Nanobody design against an excisionase family DNA-binding protein

The target was an excisionase family DNA-binding protein from an Actinomycetes bacterium.

Target sequence: MSERQITEWLSSGDAAELLGIGTRTLYRFIDEGRLPAYRFGRVIRLQRHEVESFVSSCRIEPGSLDHLHPELAVTEISQIASSAM

Starting nanobody, numbered sequentially along the chain: QVQLVESGGGSVQAGGSLRLSCAASGNTSLLFLMGWFRQGPGKEREGVASINWDDGSTYYTDSVKGRFTISQDNAKNTIYLQMNSLKPEDTAMYFCAGTFEEFSDPLNPDNYFYWGRGTQVTVSS

All structures and binding outcomes described here were predicted by computation, not measured.

1. F32A in CDR1 and F100M in CDR3 together came out far ahead of the starting design in the prediction. The start had no reliable binding pose. Now Met100 lay against target Tyr27, Ile30 and Asp31 and made a backbone hydrogen bond to target Arg39, which Ala32 only grazed. Replacing bulky rings with smaller or more flexible side chains may have let the loops settle, though neither edit can be credited alone. Both were carried forward.

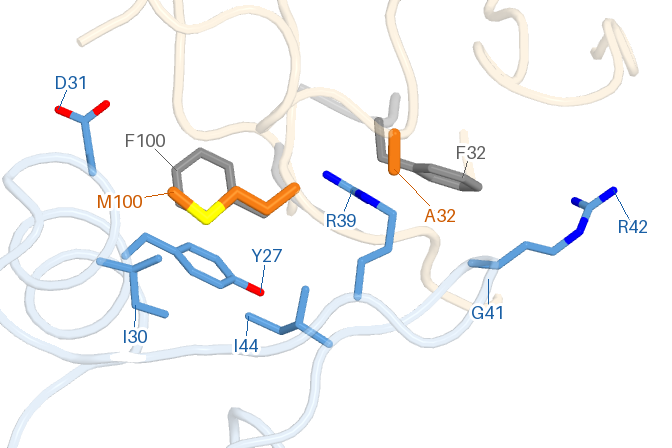
F100M and F32A near target Tyr27, Ile30, Asp31 and Arg39, with old side chains gray, new ones orange and target residues blue. In every panel, a dashed line is a polar contact in that particular model; the description keeps to bonds found in a majority of the models.

2. L30I in CDR1 with F113I in CDR3 fell behind the best design so far in the prediction, and both were dropped. Ile30 of the binder kept the leucine's contacts with target Asp31 and Arg39. Phe113, however, had covered target Arg24, Tyr27, Arg28 and Asp31 along a helix, and isoleucine reached only Tyr27. Losing the broad ring was the likelier cause.

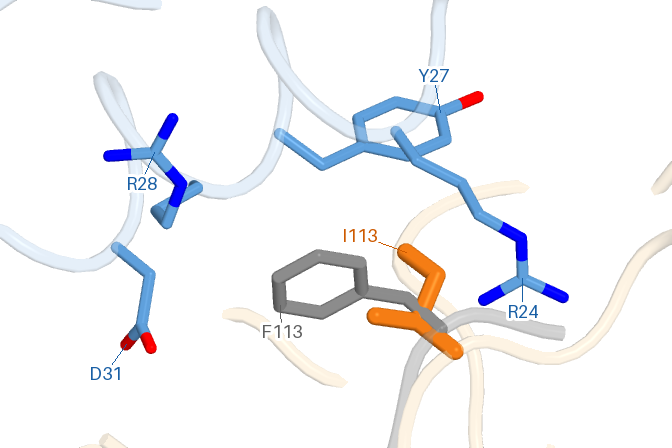
F113I beside target Arg24, Tyr27, Arg28 and Asp31.

3. The CDR3 pair M100W and E102D also came out behind in the prediction. Tryptophan added packing on target Ile44 but lost the backbone hydrogen bond to target Arg39. Asp102 kept the glutamate's contacts with target Arg42, while in CDR2, Asp55 and Ser57 let go of that arginine and Asp54 engaged it. The large ring may have shifted the loops, but either edit could have been responsible.

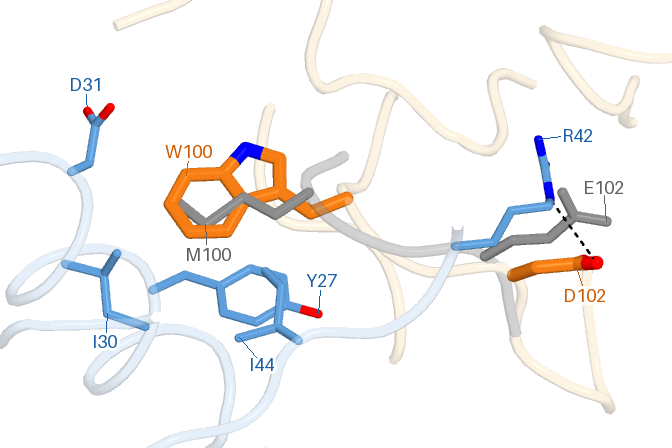
M100W and E102D with target Tyr27, Ile30, Asp31, Arg42 and Ile44.

4. Made alone, E102D again trailed the best design so far in the prediction. Both acids packed on target Arg42, formed a salt bridge with it and paired with it backbone to backbone. The contacts did not explain the loss, although the shorter aspartate may have held them with more strain. Glu102 stayed.

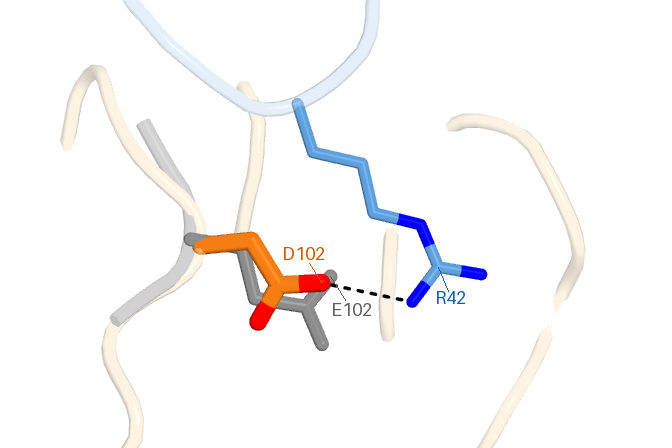
E102D next to target Arg42.

5. T99V in CDR3 came out ahead in the prediction and was carried forward. Thr99 had made no consistent contact, whereas valine packed on target Tyr27. Neighboring Met100 also exchanged contact with target Asp31 for target Ile44. Valine has nearly the shape of threonine, with a methyl in place of the hydroxyl, which probably suited the aromatic ring better.

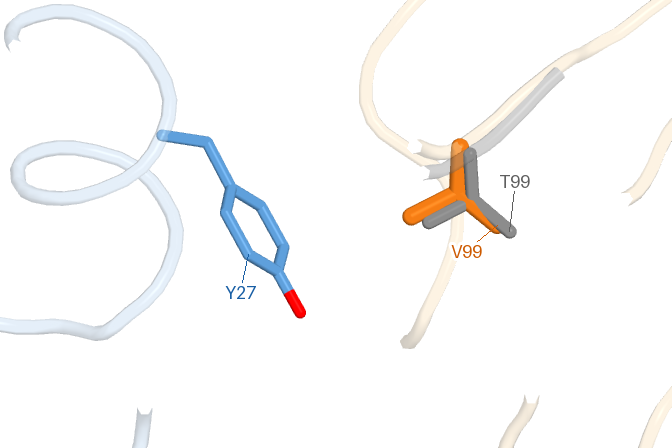
T99V next to target Tyr27.

6. With L31Q in CDR1, the design slipped behind in the prediction, so Leu31 stayed. Leucine had only brushed target Arg39, and the glutamine residue made a backbone hydrogen bond to it. The contacts gave no reason for the decline, but they showed that an added hydrogen bond need not improve a design.

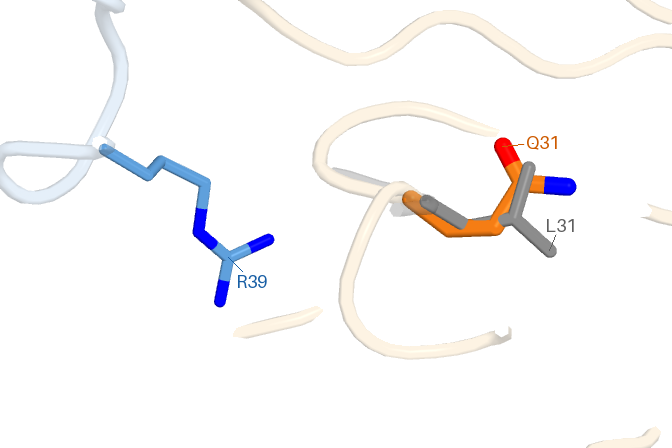
L31Q next to target Arg39.

7. F103A and F113K, both in CDR3, put the design far behind in the prediction. Phe103 had rested on target Tyr27 and Phe113 on the surrounding helix, and without them no reliable pose emerged. Besides the loss of both rings, a positive lysine may have been unwelcome near target Arg24 and Arg28. Neither edit was kept.

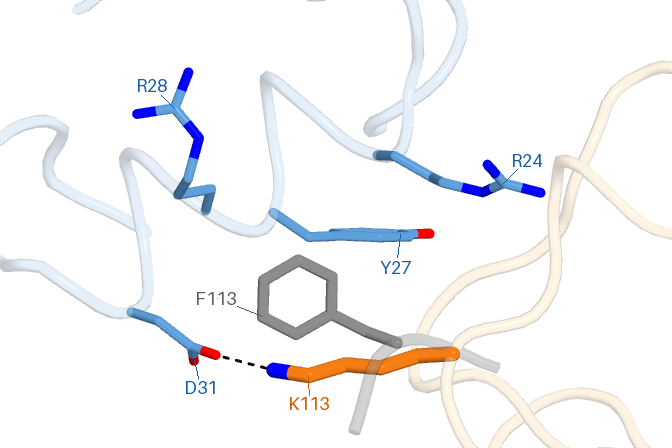
F113K beside target Arg24, Tyr27, Arg28 and Asp31.

8. E102P with F113P in CDR3 likewise finished far behind in the prediction and was discarded. Again the nanobody could not be placed with confidence. Proline restricts the backbone and has no amide hydrogen to donate, so it could have broken the pairing of position 102 with target Arg42. At 113 it also removed the ring that had covered the target helix.

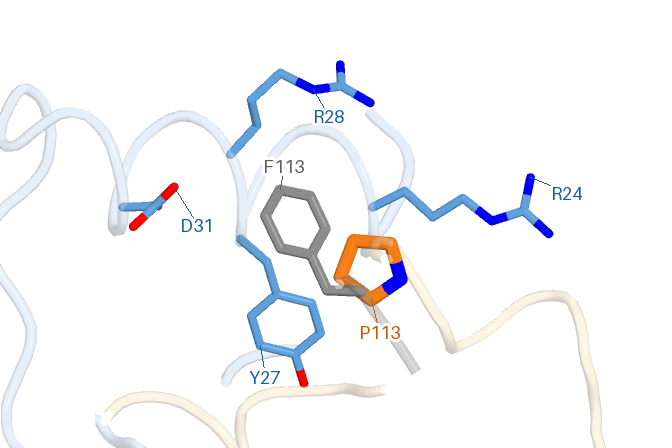
F113P beside target Arg24, Tyr27, Arg28 and Asp31.

9. E102Q and S104G in CDR3 moved ahead in the prediction, and both joined the best design so far. Gln102 gave up the salt bridge to target Arg42 but kept the packing and backbone pairing, so a charge there was dispensable. Position 104 had no lasting contact before or after, and Phe103 left target Tyr27. Glycine may have relaxed the loop, but the gain could not be assigned to either edit.

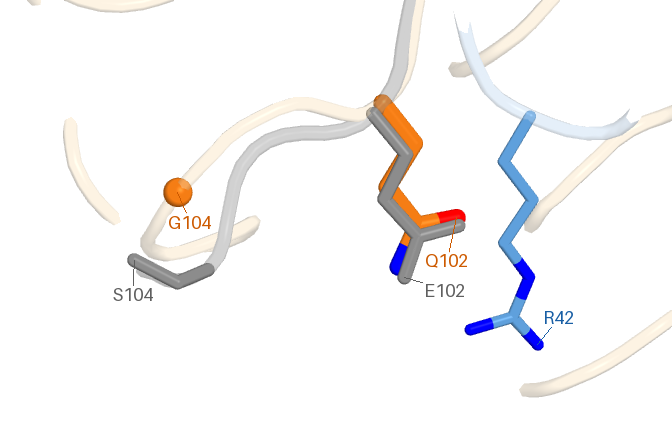
E102Q and S104G, shown with target Arg42.

10. M100Y in CDR3 came out far behind in the prediction, and methionine was retained. Tyrosine gained packing and a hydrogen bond with target Asp31 but lost target Ile30 and the backbone hydrogen bond to target Arg39. Elsewhere new contacts formed, but Val99 left target Tyr27, and the binder's Leu30 stopped packing on target Asp31. A rigid ring apparently rearranged an interface that flexible methionine had fitted.

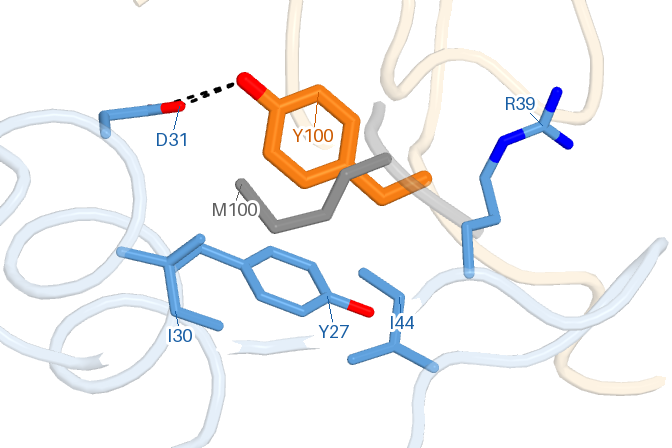
M100Y among target Tyr27, Ile30, Asp31, Arg39 and Ile44.

11. Combining Y59W in CDR2 with Y114R in CDR3 left the design far behind in the prediction. Tryptophan lacks the hydroxyl of Tyr59 and lost its hydrogen bond to target Arg42, as did nearby Ser57. Arg114 formed a salt bridge with target Asp31 in place of the tyrosine's packing and hydrogen bond. Either change could have hurt, and both were dropped.

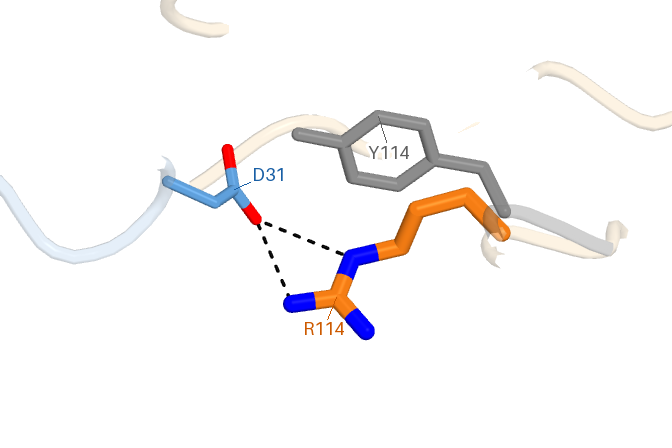
Y114R next to target Asp31.

12. M100Y with Q102E in CDR3 landed far behind in the prediction, as M100Y had alone. Glu102 restored the salt bridge to target Arg42, but Tyr100 again missed target Ile30 and Arg39, and Val99 again left target Tyr27. The recovered charge did not appear to compensate for the ring, so neither edit was kept.

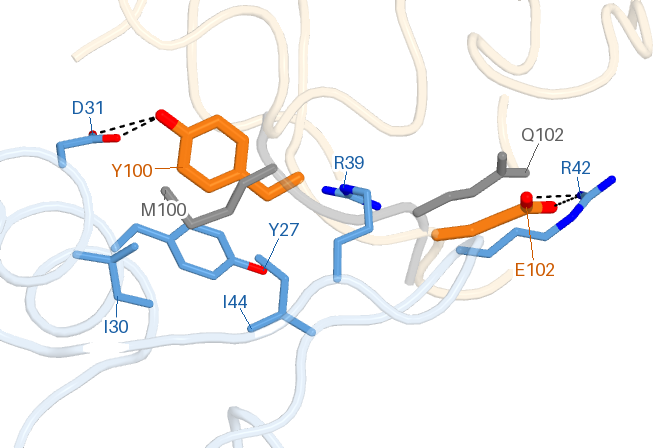
M100Y and Q102E with target Tyr27, Ile30, Asp31, Arg39, Arg42 and Ile44.

13. S57T in CDR2 came out about level with the best design so far in the prediction. Both residues carry a hydroxyl, and both hydrogen-bonded to target Arg42. The extra methyl seemed tolerated without adding anything, and Ser57 stayed.

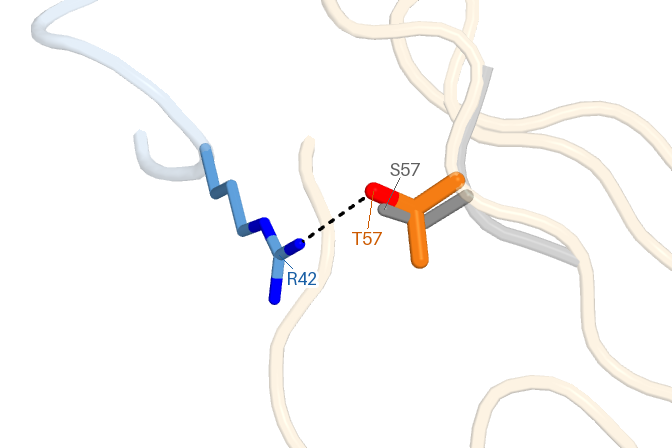
S57T next to target Arg42.

14. The prediction placed the CDR3 pair Q102D and F113V far behind, and it was discarded. Asp102 added a salt bridge to target Arg42, but Val113 touched only target Tyr27, giving up target Arg28 and Asp31. Val99 lost its packing too. The edits were not separated, though the result echoed both the smaller side chain at 113 in step 2 and the aspartate in step 4.

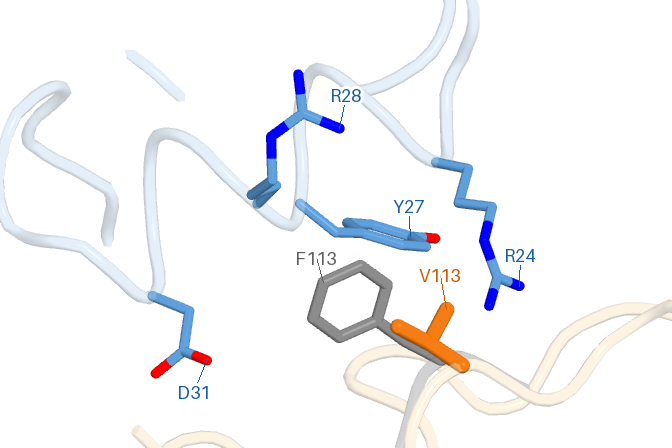
F113V beside target Arg24, Tyr27, Arg28 and Asp31.

15. L30D in CDR1 fell far behind in the prediction, so Leu30 remained. Leucine had packed on target Asp31 and made a backbone hydrogen bond to target Arg39, whereas aspartate merely skimmed that arginine. Met100 lost its own bond to Arg39, although the binder's Asp54 gained a salt bridge there. Placing an acid beside target Asp31 plausibly caused repulsion as well as removing nonpolar packing.

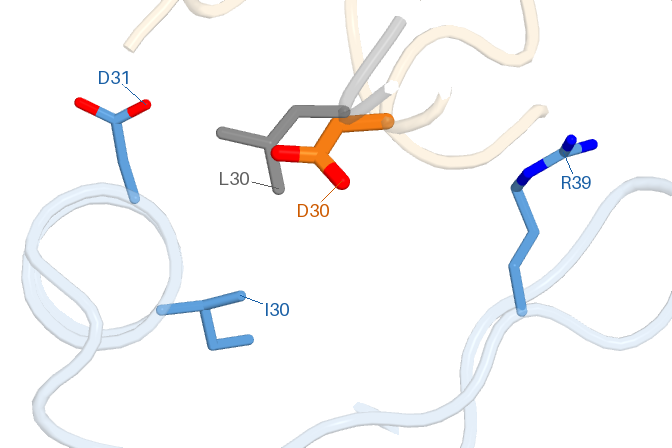
L30D near target Ile30, Asp31 and Arg39.

16. S29N in CDR1 with D110G in CDR3 finished roughly even in the prediction and was not adopted. Asn29 kept the serine's backbone hydrogen bond to target Arg39, a contact that does not require a particular side chain. Asp110 had been only in marginal contact with target Arg24, so glycine probably had little to lose.

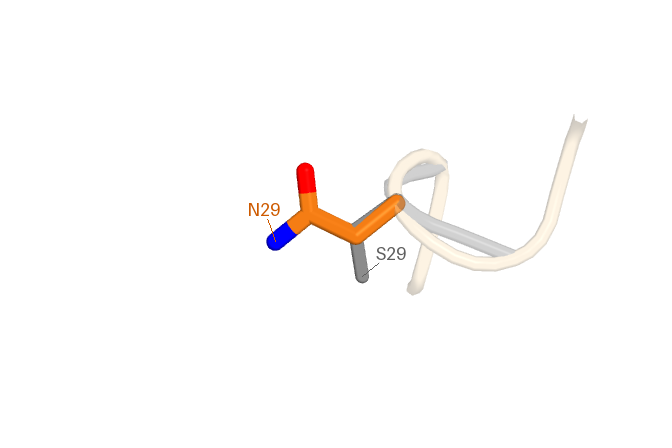
S29N, with no target residue close enough to be drawn.

17. On its own, Y114R in CDR3 came out far behind in the prediction and was dropped, showing that it could cause such a loss without Y59W. A salt bridge again replaced the tyrosine's packing and hydrogen bond with target Asp31, and the binder's Gln1 lost its backbone bonds to that residue. Tyrosine probably served better because it offered both a flat ring and a hydroxyl, without adding positive charge near target Arg28.

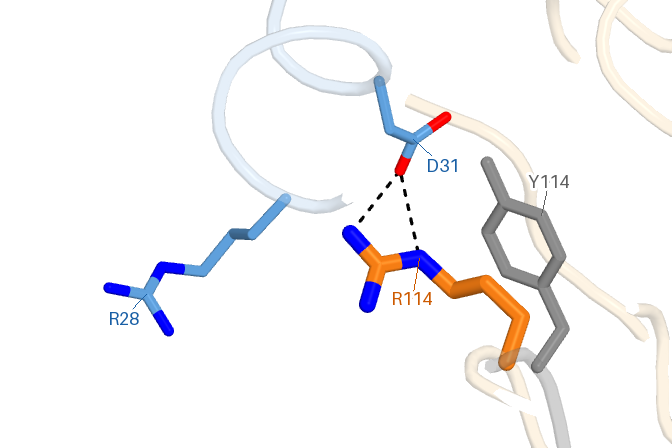
Y114R near target Arg28 and Asp31.

18. L31I in CDR1 was neither clearly ahead nor behind in the prediction, and Leu31 stayed. Both side chains made only glancing contact with target Arg39, consistent with a peripheral position that accepted either nonpolar shape.

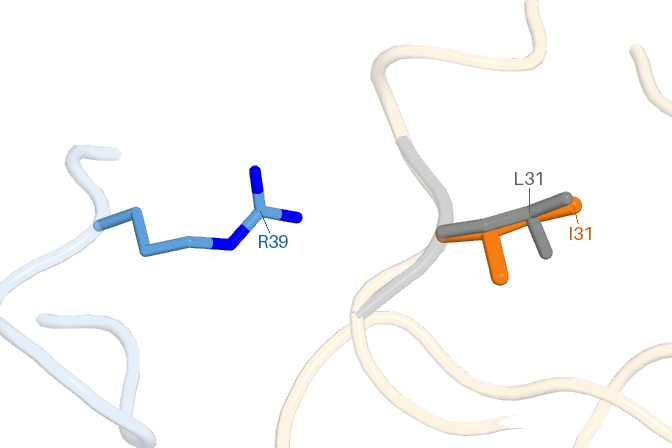
L31I next to target Arg39.

The best design overall came from step 9 and carried F32A, T99V, F100M, E102Q and S104G. It came out far ahead of the start in the prediction, with moderate confidence in its modelled interface.

Final sequence: QVQLVESGGGSVQAGGSLRLSCAASGNTSLLALMGWFRQGPGKEREGVASINWDDGSTYYTDSVKGRFTISQDNAKNTIYLQMNSLKPEDTAMYFCAGVMEQFGDPLNPDNYFYWGRGTQVTVSS

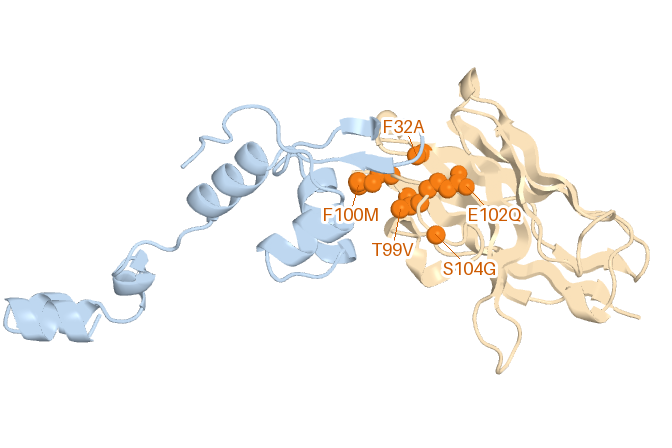
The whole final complex, with the target pale blue, the binder pale orange and side chains that differ from the start as orange spheres.

The predictions favored a binder whose CDR3 covered the target helix around Tyr27, Ile30 and Asp31 and reached across to target Arg39, Arg42 and Ile44. That meant a small nonpolar valine at binder position 99, flexible methionine at 100, a broad phenylalanine at 113 and tyrosine at 114. Glu101 bonded to target Ser12, Tyr27 and Ile44, and framework Gln1 to target Asp31, but neither was varied. At 102, the favored glutamine, introduced with Gly104, kept the backbone pairing with target Arg42 without a charge.

In CDR1, the predictions favored nonpolar residues at 30 and 31, with backbone hydrogen bonds from positions 29 and 30 to target Arg39 and a small alanine at 32. In CDR2, Asp55, a hydroxyl at 57 and Tyr59 surrounded target Arg42.

The predictions disfavored aspartate at 30 or 102, glutamine at 31, tyrosine at 100 and arginine at 114. Designs with tryptophan at 59 or 100, proline at 102, or any replacement tried for Phe113 also came out behind, though always alongside another edit. Above all, they gave no support for trading well-fitted packing for a salt bridge, even on this highly charged surface.